Mutations in a nanobody against an Actinomycetaceae toxin

The site on this target, the toxin component of an Actinomycetaceae toxin-antitoxin system, poses a mixed chemical problem. Hydrophobic side chains lie beside acidic ones and an exposed strand backbone, so a binder has to cover nonpolar surface while satisfying the polar groups it buries. Every structure and outcome here is computed, and none is measured.

Target sequence: MRFEFTDSADKHGIPHADAEYAVMHHVDYEILHPRRPGEQSFMFVGLPHALARRYLEVGVAVDGRGRRIVFHAMEVTDLYRHLLPPTDQ

Starting nanobody sequence: EVQLVESGGGVVQPGGSLRLSCAASGFTLEDSSVYWYRQAAGIERELIAAIIGEGFIMYVDSVKGRFTISRDNSENTMYLQMNSLRAEDTGLYYCARSVPRPGGGGRVSFRGRSWGQGTLVTVSS

Predicted starting complex, target first:
């Protein structure tokens, strides 16, 4: 799967492969307001690899040409913690 | 009630093809993200393909180029076309959909999965 990354996606030092893995294996997601007409935007939450313990939040836009653009990637924040699986059930 | 029913599994030789179907009732597939998972013996269920939203299609690397996920909204049915099958593709194949829920700031989140019962695919010579 090929993703393009913006400068803003690199701000928090998340390797591209980790962000891609988190999207590809997301546990949950939220639909965001589109950045531009004709785009779809999502916030995915997922692990950066199979043995990881910390979740990432990864913002992805899909434009009208079908390009997949990661515009945000960092460790999950309080804004998206509700997307995590329940712990200590 | 929400139901997902998989069909189309069977026994094929390596290099063969199968087409799986997932018929949905009790909800509209178009309104949910839809997924195919597989489970080999002794292993947890793994995601293999998904349609997120209106057409964001994803494949894991092990099936990319061999499998094609599609959705026919007029039939409320999802499909998985599997080509160039290998022995390691043997397993129980499940379809799933995301469950819409209220999200932060008035948005809609998609959390959890509704599952079918699975259809068995066996790839052996």
């Amino acid at each position: 799967m090929r993703f393009e990354f913006t400068d803003s996606a690199d701000k928090h030092g998340i390797p591209h492969a980790d962000a891609e893995y988190a999207v590809m294996h997301h546990v949950d997601y939220e639909i965001l307001h589109p950045r531009r007409p004709g785009e779809q935007s999502f916030m995915f939450v997922g692990l950066p690899h199979a043995l990881a313990r910390r979740y990432l939040e990864v913002g992805v836009a899909v434009d009208g040409r079908g390009r997949r653009i990661v515009f945000h990637a960092m460790e999950v924040t309080d804004l998206y913690r509700h997307l995590l699986p329940p712990t200590d059930q | 009630e929400v139901q997902l029913v998989e069909s189309g599994g069977g026994v094929v030789q390596p290099g063969g093809s199968l087409r799986l179907s997932c018929a949905a009732s009790g909800f509209t597939l178009e309104d949910s993200s839809v997924y195919w998972y597989r489970q080999a013996a002794g292993i947890e269920r793994e995601l293999i393909a998904a349609i997120i939203g209106e057409g964001f299609i994803m494949y894991v690397d092990s099936v990319k180029g061999r499998f094609t996920i599609s959705r026919d909204n007029s039939e409320n049915t999802m499909y998985l076309q599997m080509n160039s099958l290998r022995a390691e593709d043997t397993g129980l194949y499940y379809c799933a959909r995301s469950v819409p829920r209220p999200g932060g700031g008035g948005r809609v989140s998609f959390r959890g999965r509704s599952w079918g019962q699975g259809t068995l695919v066996t790839v052996s010579s």

Numbering runs sequentially along each chain, not by an antibody scheme. Mutations always refer to the binder and are made in the parent sequence, the best design so far.

The first design combines Tyr35Phe, Tyr59Asn, Arg107Lys and Gly112Ala. On the target, His26 hydrogen-bonds to the binder's Tyr35, Met1 and Met24 graze Tyr59, Glu30 pairs with Arg107, and Asp28 bonds to the Gly112 backbone. If these mutations are made, the target is predicted to find an essentially unchanged partner, and they are not kept. Lys107 retains the salt bridge, while positions 35 and 112 lose their contacts. New CDR3 bonds to target Asp28 may compensate.

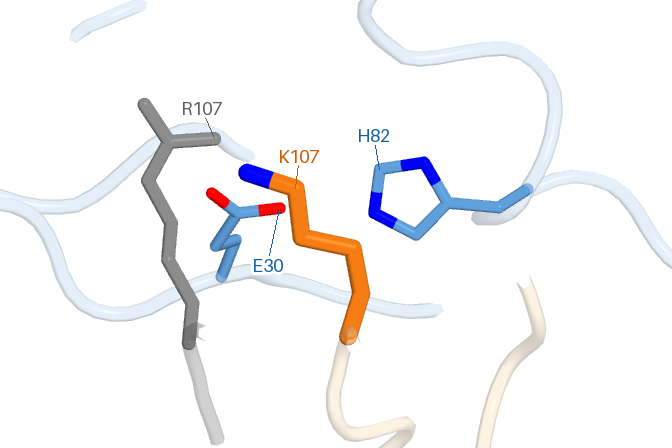
Arg107Lys by target Glu30 and His82, with the old binder overlaid on the new pose (old side chain gray, new orange, target blue). These views use one predicted model apiece and draw its polar contacts as dashes; the text follows the consensus of the predictions, so the two can differ.

Met58Glu, Gly104Tyr, Phe110Val and Arg111Asn come next. Met58 lies against target Met1, Val23 and Met24, Phe110 against target Tyr29 and Ile31, and Arg111 against target Asp28 and Leu83; Gly104 is peripheral. Where these changes are made, predicted affinity drops steeply. No reliable binding mode emerges, and placing a carboxylate on a hydrophobic patch is one plausible cause.

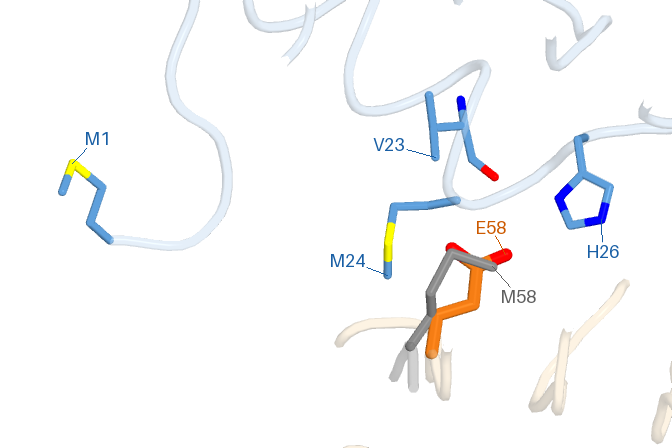
Met58Glu with target Met1, Val23, Met24 and His26.

Another design carries Tyr35Leu, Phe56Trp, Ile57Gly and Arg113Leu. Besides the Tyr35 contact, this involves Phe56, seated among target Phe42, Phe44, Val62 and Arg68, the Ile57 backbone bond to target Arg68, and the Arg113 salt bridge to target Asp28. The set makes the modelled binder bind far worse, with no dependable placement. Tryptophan may be too bulky, and glycine may loosen CDR2.

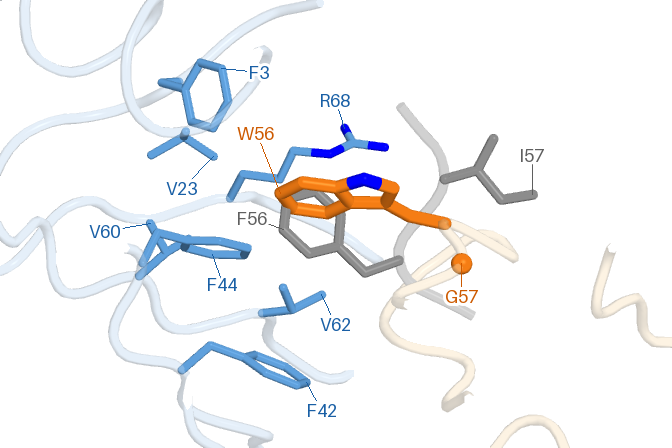
Phe56Trp and Ile57Gly with target Phe42, Phe44, Val62 and Arg68.

Tyr35Ala, Val108Phe, Phe110Ile and Arg113Lys include the stretch where Val108 and Phe110 pair backbone to backbone with target Ile31 and Tyr29. The predicted consequence is weakened binding. The binder shifts, Phe108 meets target Tyr29, and the other mutated positions disengage. The new ring may pull the loop out of register.

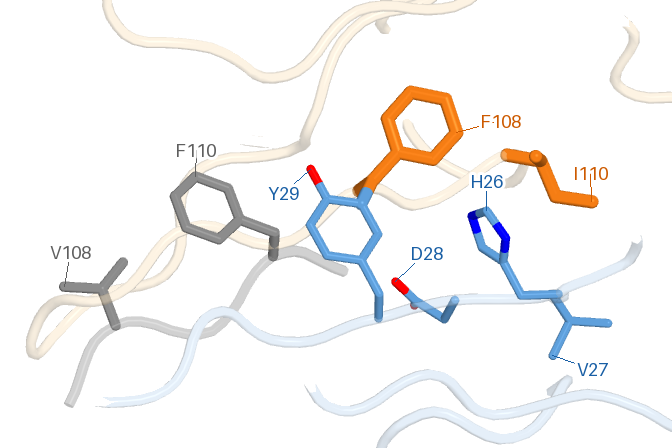
Phe110Ile and Val108Phe near target Asp28 and Tyr29, with the old binder overlaid on the new pose.

Ile52Val and Phe110Tyr change residues that both touch target Tyr29, with Ile52 also reaching target Phe42 and Phe44. For this variant, computed affinity holds about steady, and the parent sequence stays. Both positions keep their contacts, which suggests that a shorter aliphatic group and a hydroxylated ring can do the same jobs.

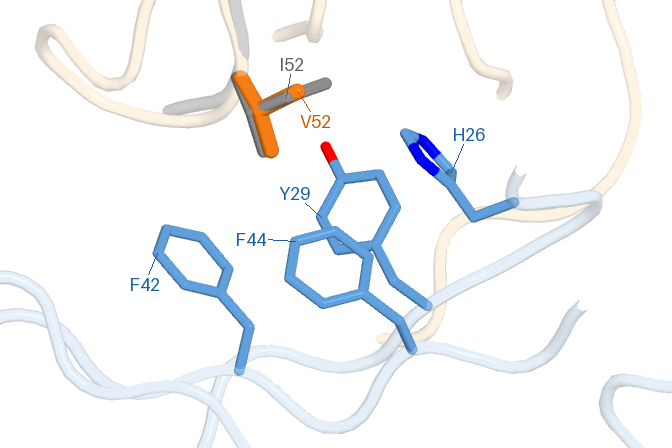
Ile52Val with target His26, Tyr29, Phe42 and Phe44.

Phe56Tyr, Arg107His, Val108Thr and Gly112Asp alter residues that meet target Phe42, Glu30, Ile31 and Asp28, respectively. With these engineered in, the target is expected to find a much looser partner. The complex is uncertain, but Asp112 could repel target Asp28, and the tyrosine hydroxyl may be costly to bury.

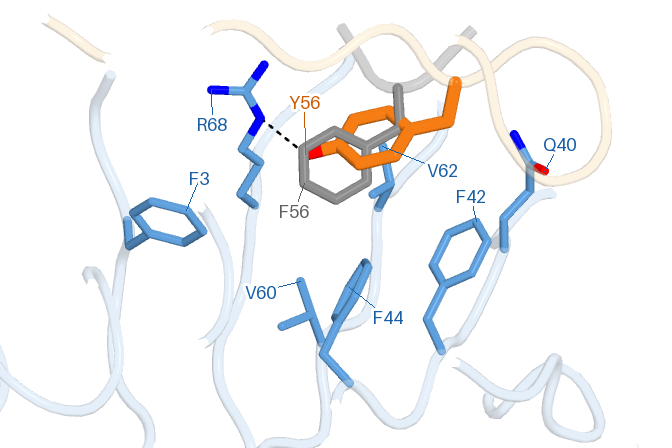
Phe56Tyr with target Phe42, Phe44, Val60 and Val62.

The next design has Tyr35Phe, Ile57Val, Ser98Tyr and Val108Met. Ser98 only brushes target Tyr29, while the others hydrogen-bond to target His26, Arg68 and Ile31. Here modelled affinity falls sharply, and no clear pose remains. Crowding by a large ring at position 98 is a possible reason, though it is not tested alone.

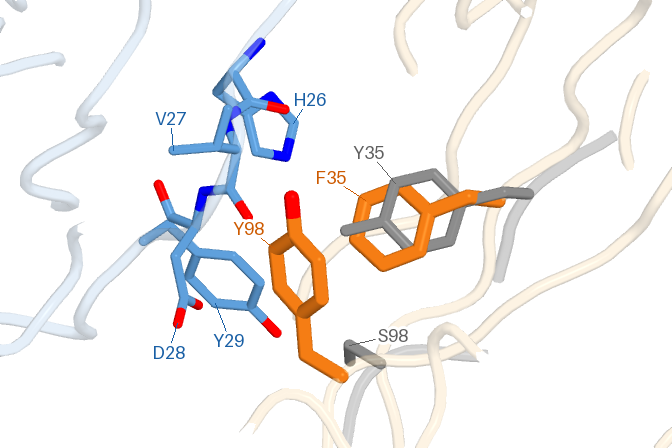
Ser98Tyr and Tyr35Phe with target His26, Val27, Asp28 and Tyr29.

Ser33Thr and Ser98Thr each add a methyl group near target Tyr29, to which Ser33 hydrogen-bonds. The pair is predicted to make the nanobody bind worse. Both threonines keep the serines' contacts, but binder Phe110 loses its backbone pairing with target Tyr29, and other contacts rearrange. Even a little bulk here may displace the neighboring loop.

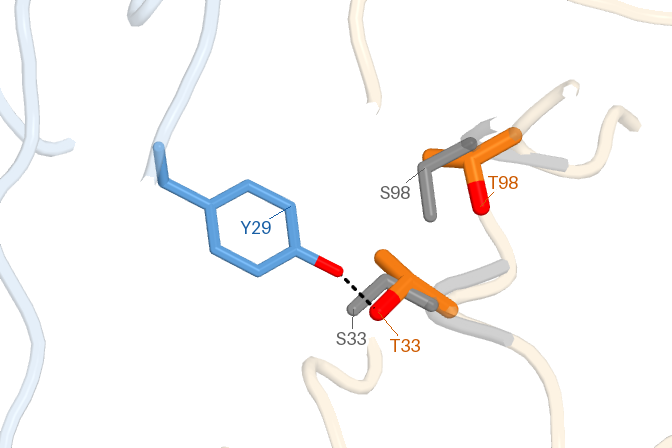
Ser33Thr and Ser98Thr beside target Tyr29.

Ser33Val, Ser98Trp, Phe110Asp and Gly112Arg replace residues gathered around target Tyr29 and Asp28. The computed consequence is greatly weakened binding, without a trustworthy pose. Asp110 trades a ring for negative charge near an acidic strand, and Val33 has no hydroxyl to offer; either could contribute.

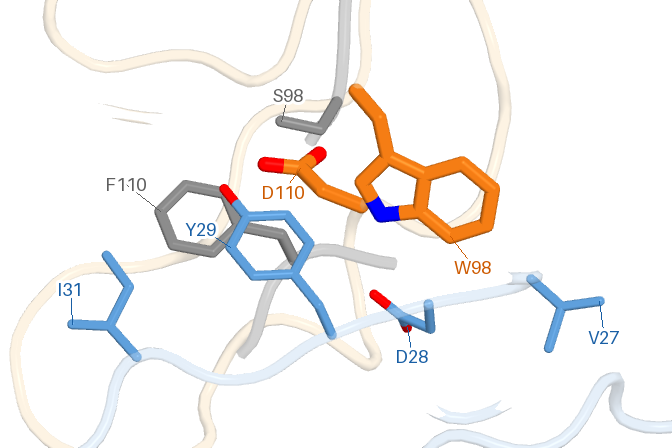
Ser98Trp and Phe110Asp with target Asp28, Tyr29 and Ile31.

Ser33Tyr and Arg113Ile replace a hydrogen-bond partner of target Tyr29 and an arginine that binds target Asp28 and the Val27 backbone. For this variant, predicted affinity declines severely. The binder finds no convincing position, perhaps because tyrosine overfills the space and isoleucine cannot form a salt bridge.

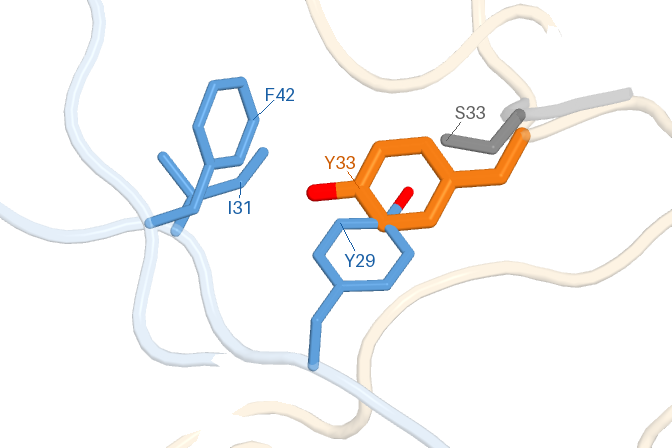
Ser33Tyr overlaid on the parent's pose, with target Tyr29, Ile31 and Phe42.

Tyr35Arg, Ile57Val, Phe110Leu and Arg111Gly follow. The last two remove the ring on target Tyr29 and the arginine that reaches the target His82 backbone. If all four are introduced, the target is predicted to find a looser partner. Arg35 and Val57 preserve their hydrogen bonds, but Leu110 and Gly111 let go, and binder Arg107 moves from target Glu30 to Asp28 as the pose shifts. The original side chains probably help anchor CDR3.

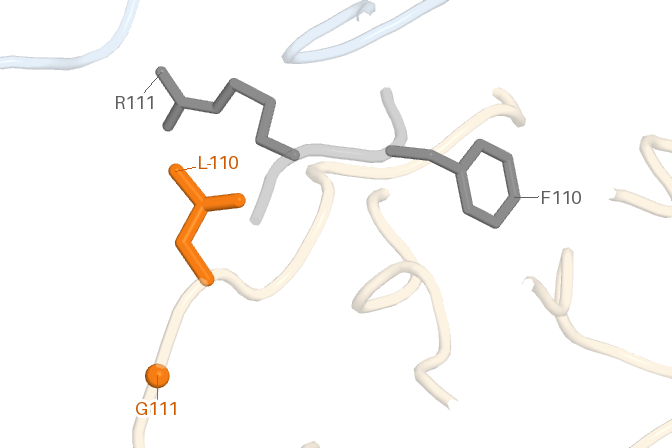
Phe110Leu and Arg111Gly, with the old binder overlaid on the new pose.

Ile52Pro, Ile57Val, Met58Asn and Arg107Lys fall mostly in CDR2, where Ile52 covers the target's aromatic residues and Met58 covers target Val23 and Met24. Where they are made, expected affinity plunges, and the pose is unresolved. Proline may distort the backbone, and asparagine is a poor match for nonpolar surface.

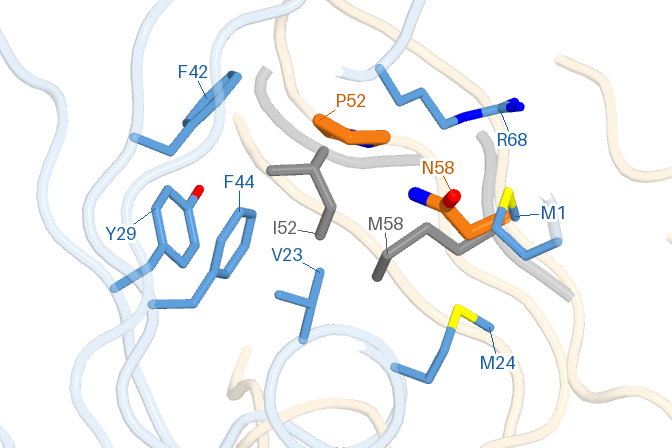
Ile52Pro and Met58Asn overlaid on the parent's pose, with target Val23, Met24, Phe42 and Phe44.

Ser33Asn, Glu54Asp, Phe110His and Arg111Glu affect contacts with target Tyr29 and Asp28, plus the Glu54 backbone bond to target Gln40. Together they make the nanobody bind far worse in the prediction. With no firm structure to inspect, repulsion between Glu111 and target Asp28 is a reasonable guess.

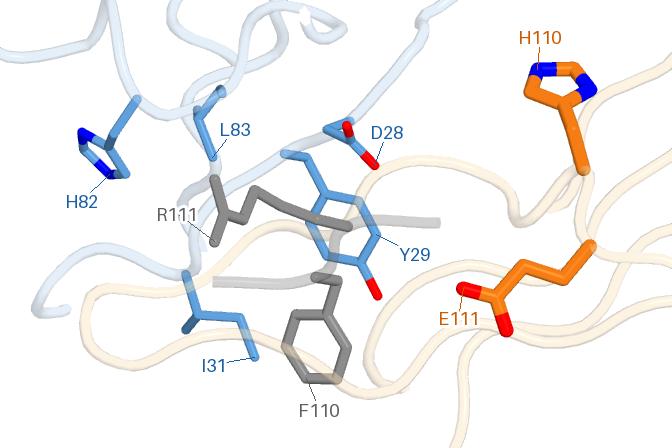
Arg111Glu and Phe110His overlaid on the parent's pose, with target Asp28, Tyr29, Ile31 and His82.

Tyr35Thr, Phe56Ser, Arg107His and Arg113His replace partners of target His26, Phe42, Glu30 and Asp28, in that order. The expected consequence is much weaker binding, and the geometry is undefined. Serine probably leaves the hydrophobic patch uncovered, while mostly neutral histidines substitute poorly in salt bridges.

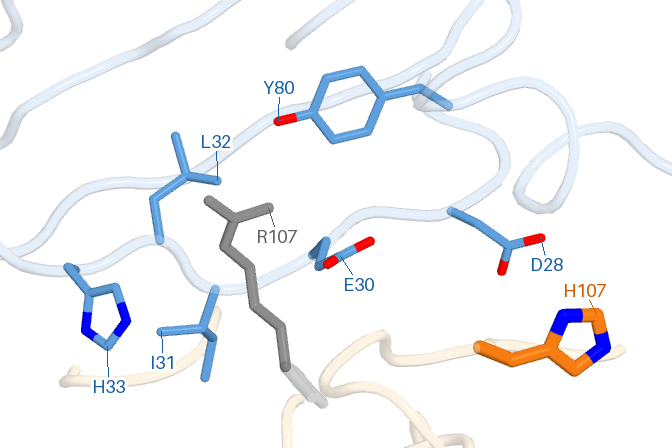
Arg107His overlaid on the parent's pose, with target Asp28, Glu30 and Leu32.

Glu30Ser, Gly55Arg, Phe56Leu and Gly103His come together. The binder's own Glu30 makes no lasting contact, Gly55 skims target Gln40, Phe56 occupies the hydrophobic patch, and Gly103 skims target Glu30 and His82. For this variant, predicted affinity improves, and it becomes the parent sequence. Arg55 bonds to the target Gly38 backbone and leans on target Val62, Leu56 keeps the phenylalanine's partners, and His103 rests on target His82. The added reach at the former glycines may explain the gain, although no mutation is isolated.

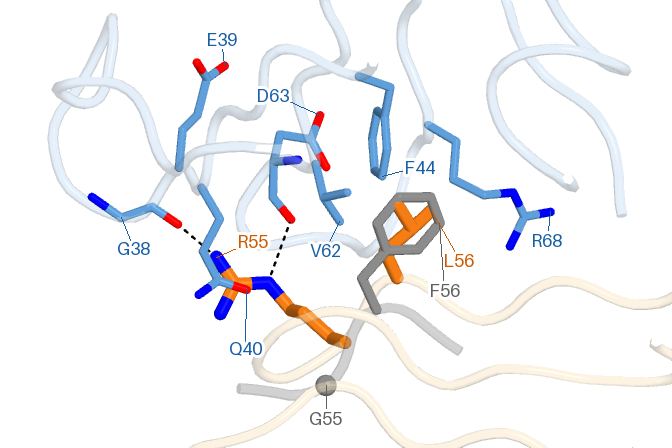
Phe56Leu and Gly55Arg with target Gly38, Gln40, Phe44 and Val62.

Arg107Lys and Arg111Ser are made in this new parent, where Arg107 pairs with target Glu30, and Arg111 links target Asp28 to the backbone of target His82, Leu83 and Leu84. With both changes, the target is predicted to find a far looser partner. Lys107 scarcely reaches its partner, and Ser111 stays by target Asp28 but loses the salt bridge and the more distant bonds. Since Lys107 is tolerated in the first design, position 111 is the likelier cause, though the backgrounds differ.

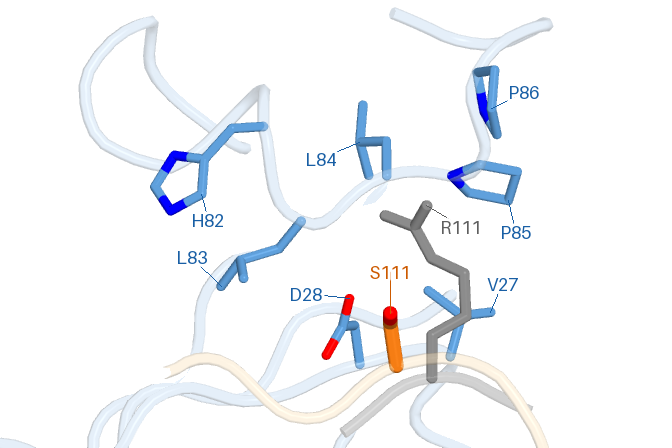
Arg111Ser with target Asp28, His82, Leu83 and Leu84.

Ser33Ile and Glu54Gln change residues bonded to target Tyr29 and Gln40. They make the modelled nanobody bind much worse. Gln54 keeps its contacts, whereas Ile33 loses the hydrogen bond, and binder Ile52 and Leu56 come away from target Tyr29 and Phe42, respectively. Isoleucine may act as a wedge, consistent with the other designs that enlarge position 33.

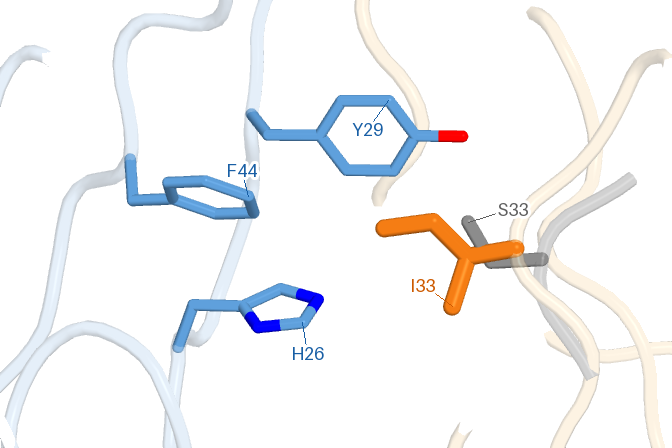
Ser33Ile with target His26, Tyr29 and Phe44.

Met58Leu and Gly112Pro replace the methionine on target Met1, Val23 and Met24 and a glycine that now only grazes target Val27. Where they are made, predicted affinity climbs, and both are kept. Leu58 exchanges target Met1 for Phe3, and Pro112 settles against target His26, although binder Arg111 gives up some hydrogen bonding. A closer hydrophobic fit and a stiffer CDR3 could each contribute.

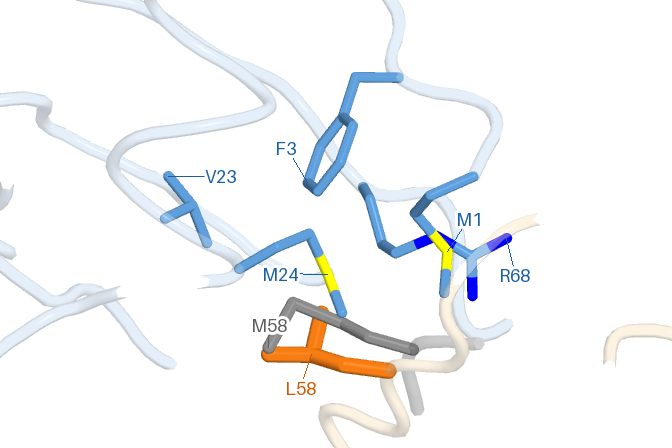
Met58Leu with target Met1, Phe3, Val23 and Met24.

The best design overall therefore carries Glu30Ser, Gly55Arg, Phe56Leu, Met58Leu, Gly103His and Gly112Pro. It is predicted to bind far better than the start, with a confidently modelled interface.

Final sequence: EVQLVESGGGVVQPGGSLRLSCAASGFTLSDSSVYWYRQAAGIERELIAAIIGERLILYVDSVKGRFTISRDNSENTMYLQMNSLRAEDTGLYYCARSVPRPHGGGRVSFRPRSWGQGTLVTVSS

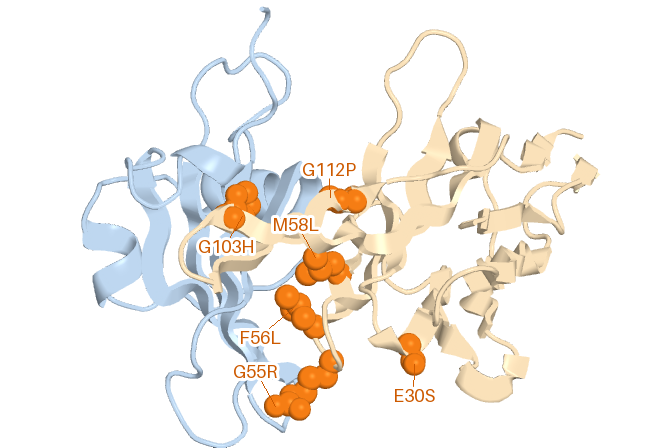
The final complex, with the target pale blue, the binder pale orange and side chains that differ from the start as orange spheres.

The predictions favor medium-sized hydrophobic side chains at binder positions 52, 56 and 58, covering target Phe42, Phe44, Val62, Val23 and Met24. Around target Tyr29 they favor serine at 33 and 98, and phenylalanine or tyrosine at 110 with its backbone paired to the target strand. Arginines at 107 and 111 suit target Glu30 and Asp28. Binder Arg55, His103 and Pro112 add surrounding contacts, though each is supported only in combination. The predictions disfavor designs that add bulk at 33 or 98, put polar groups at 56 or 58, replace the ring at 110 with an aliphatic group, or bring negative charge toward target Asp28.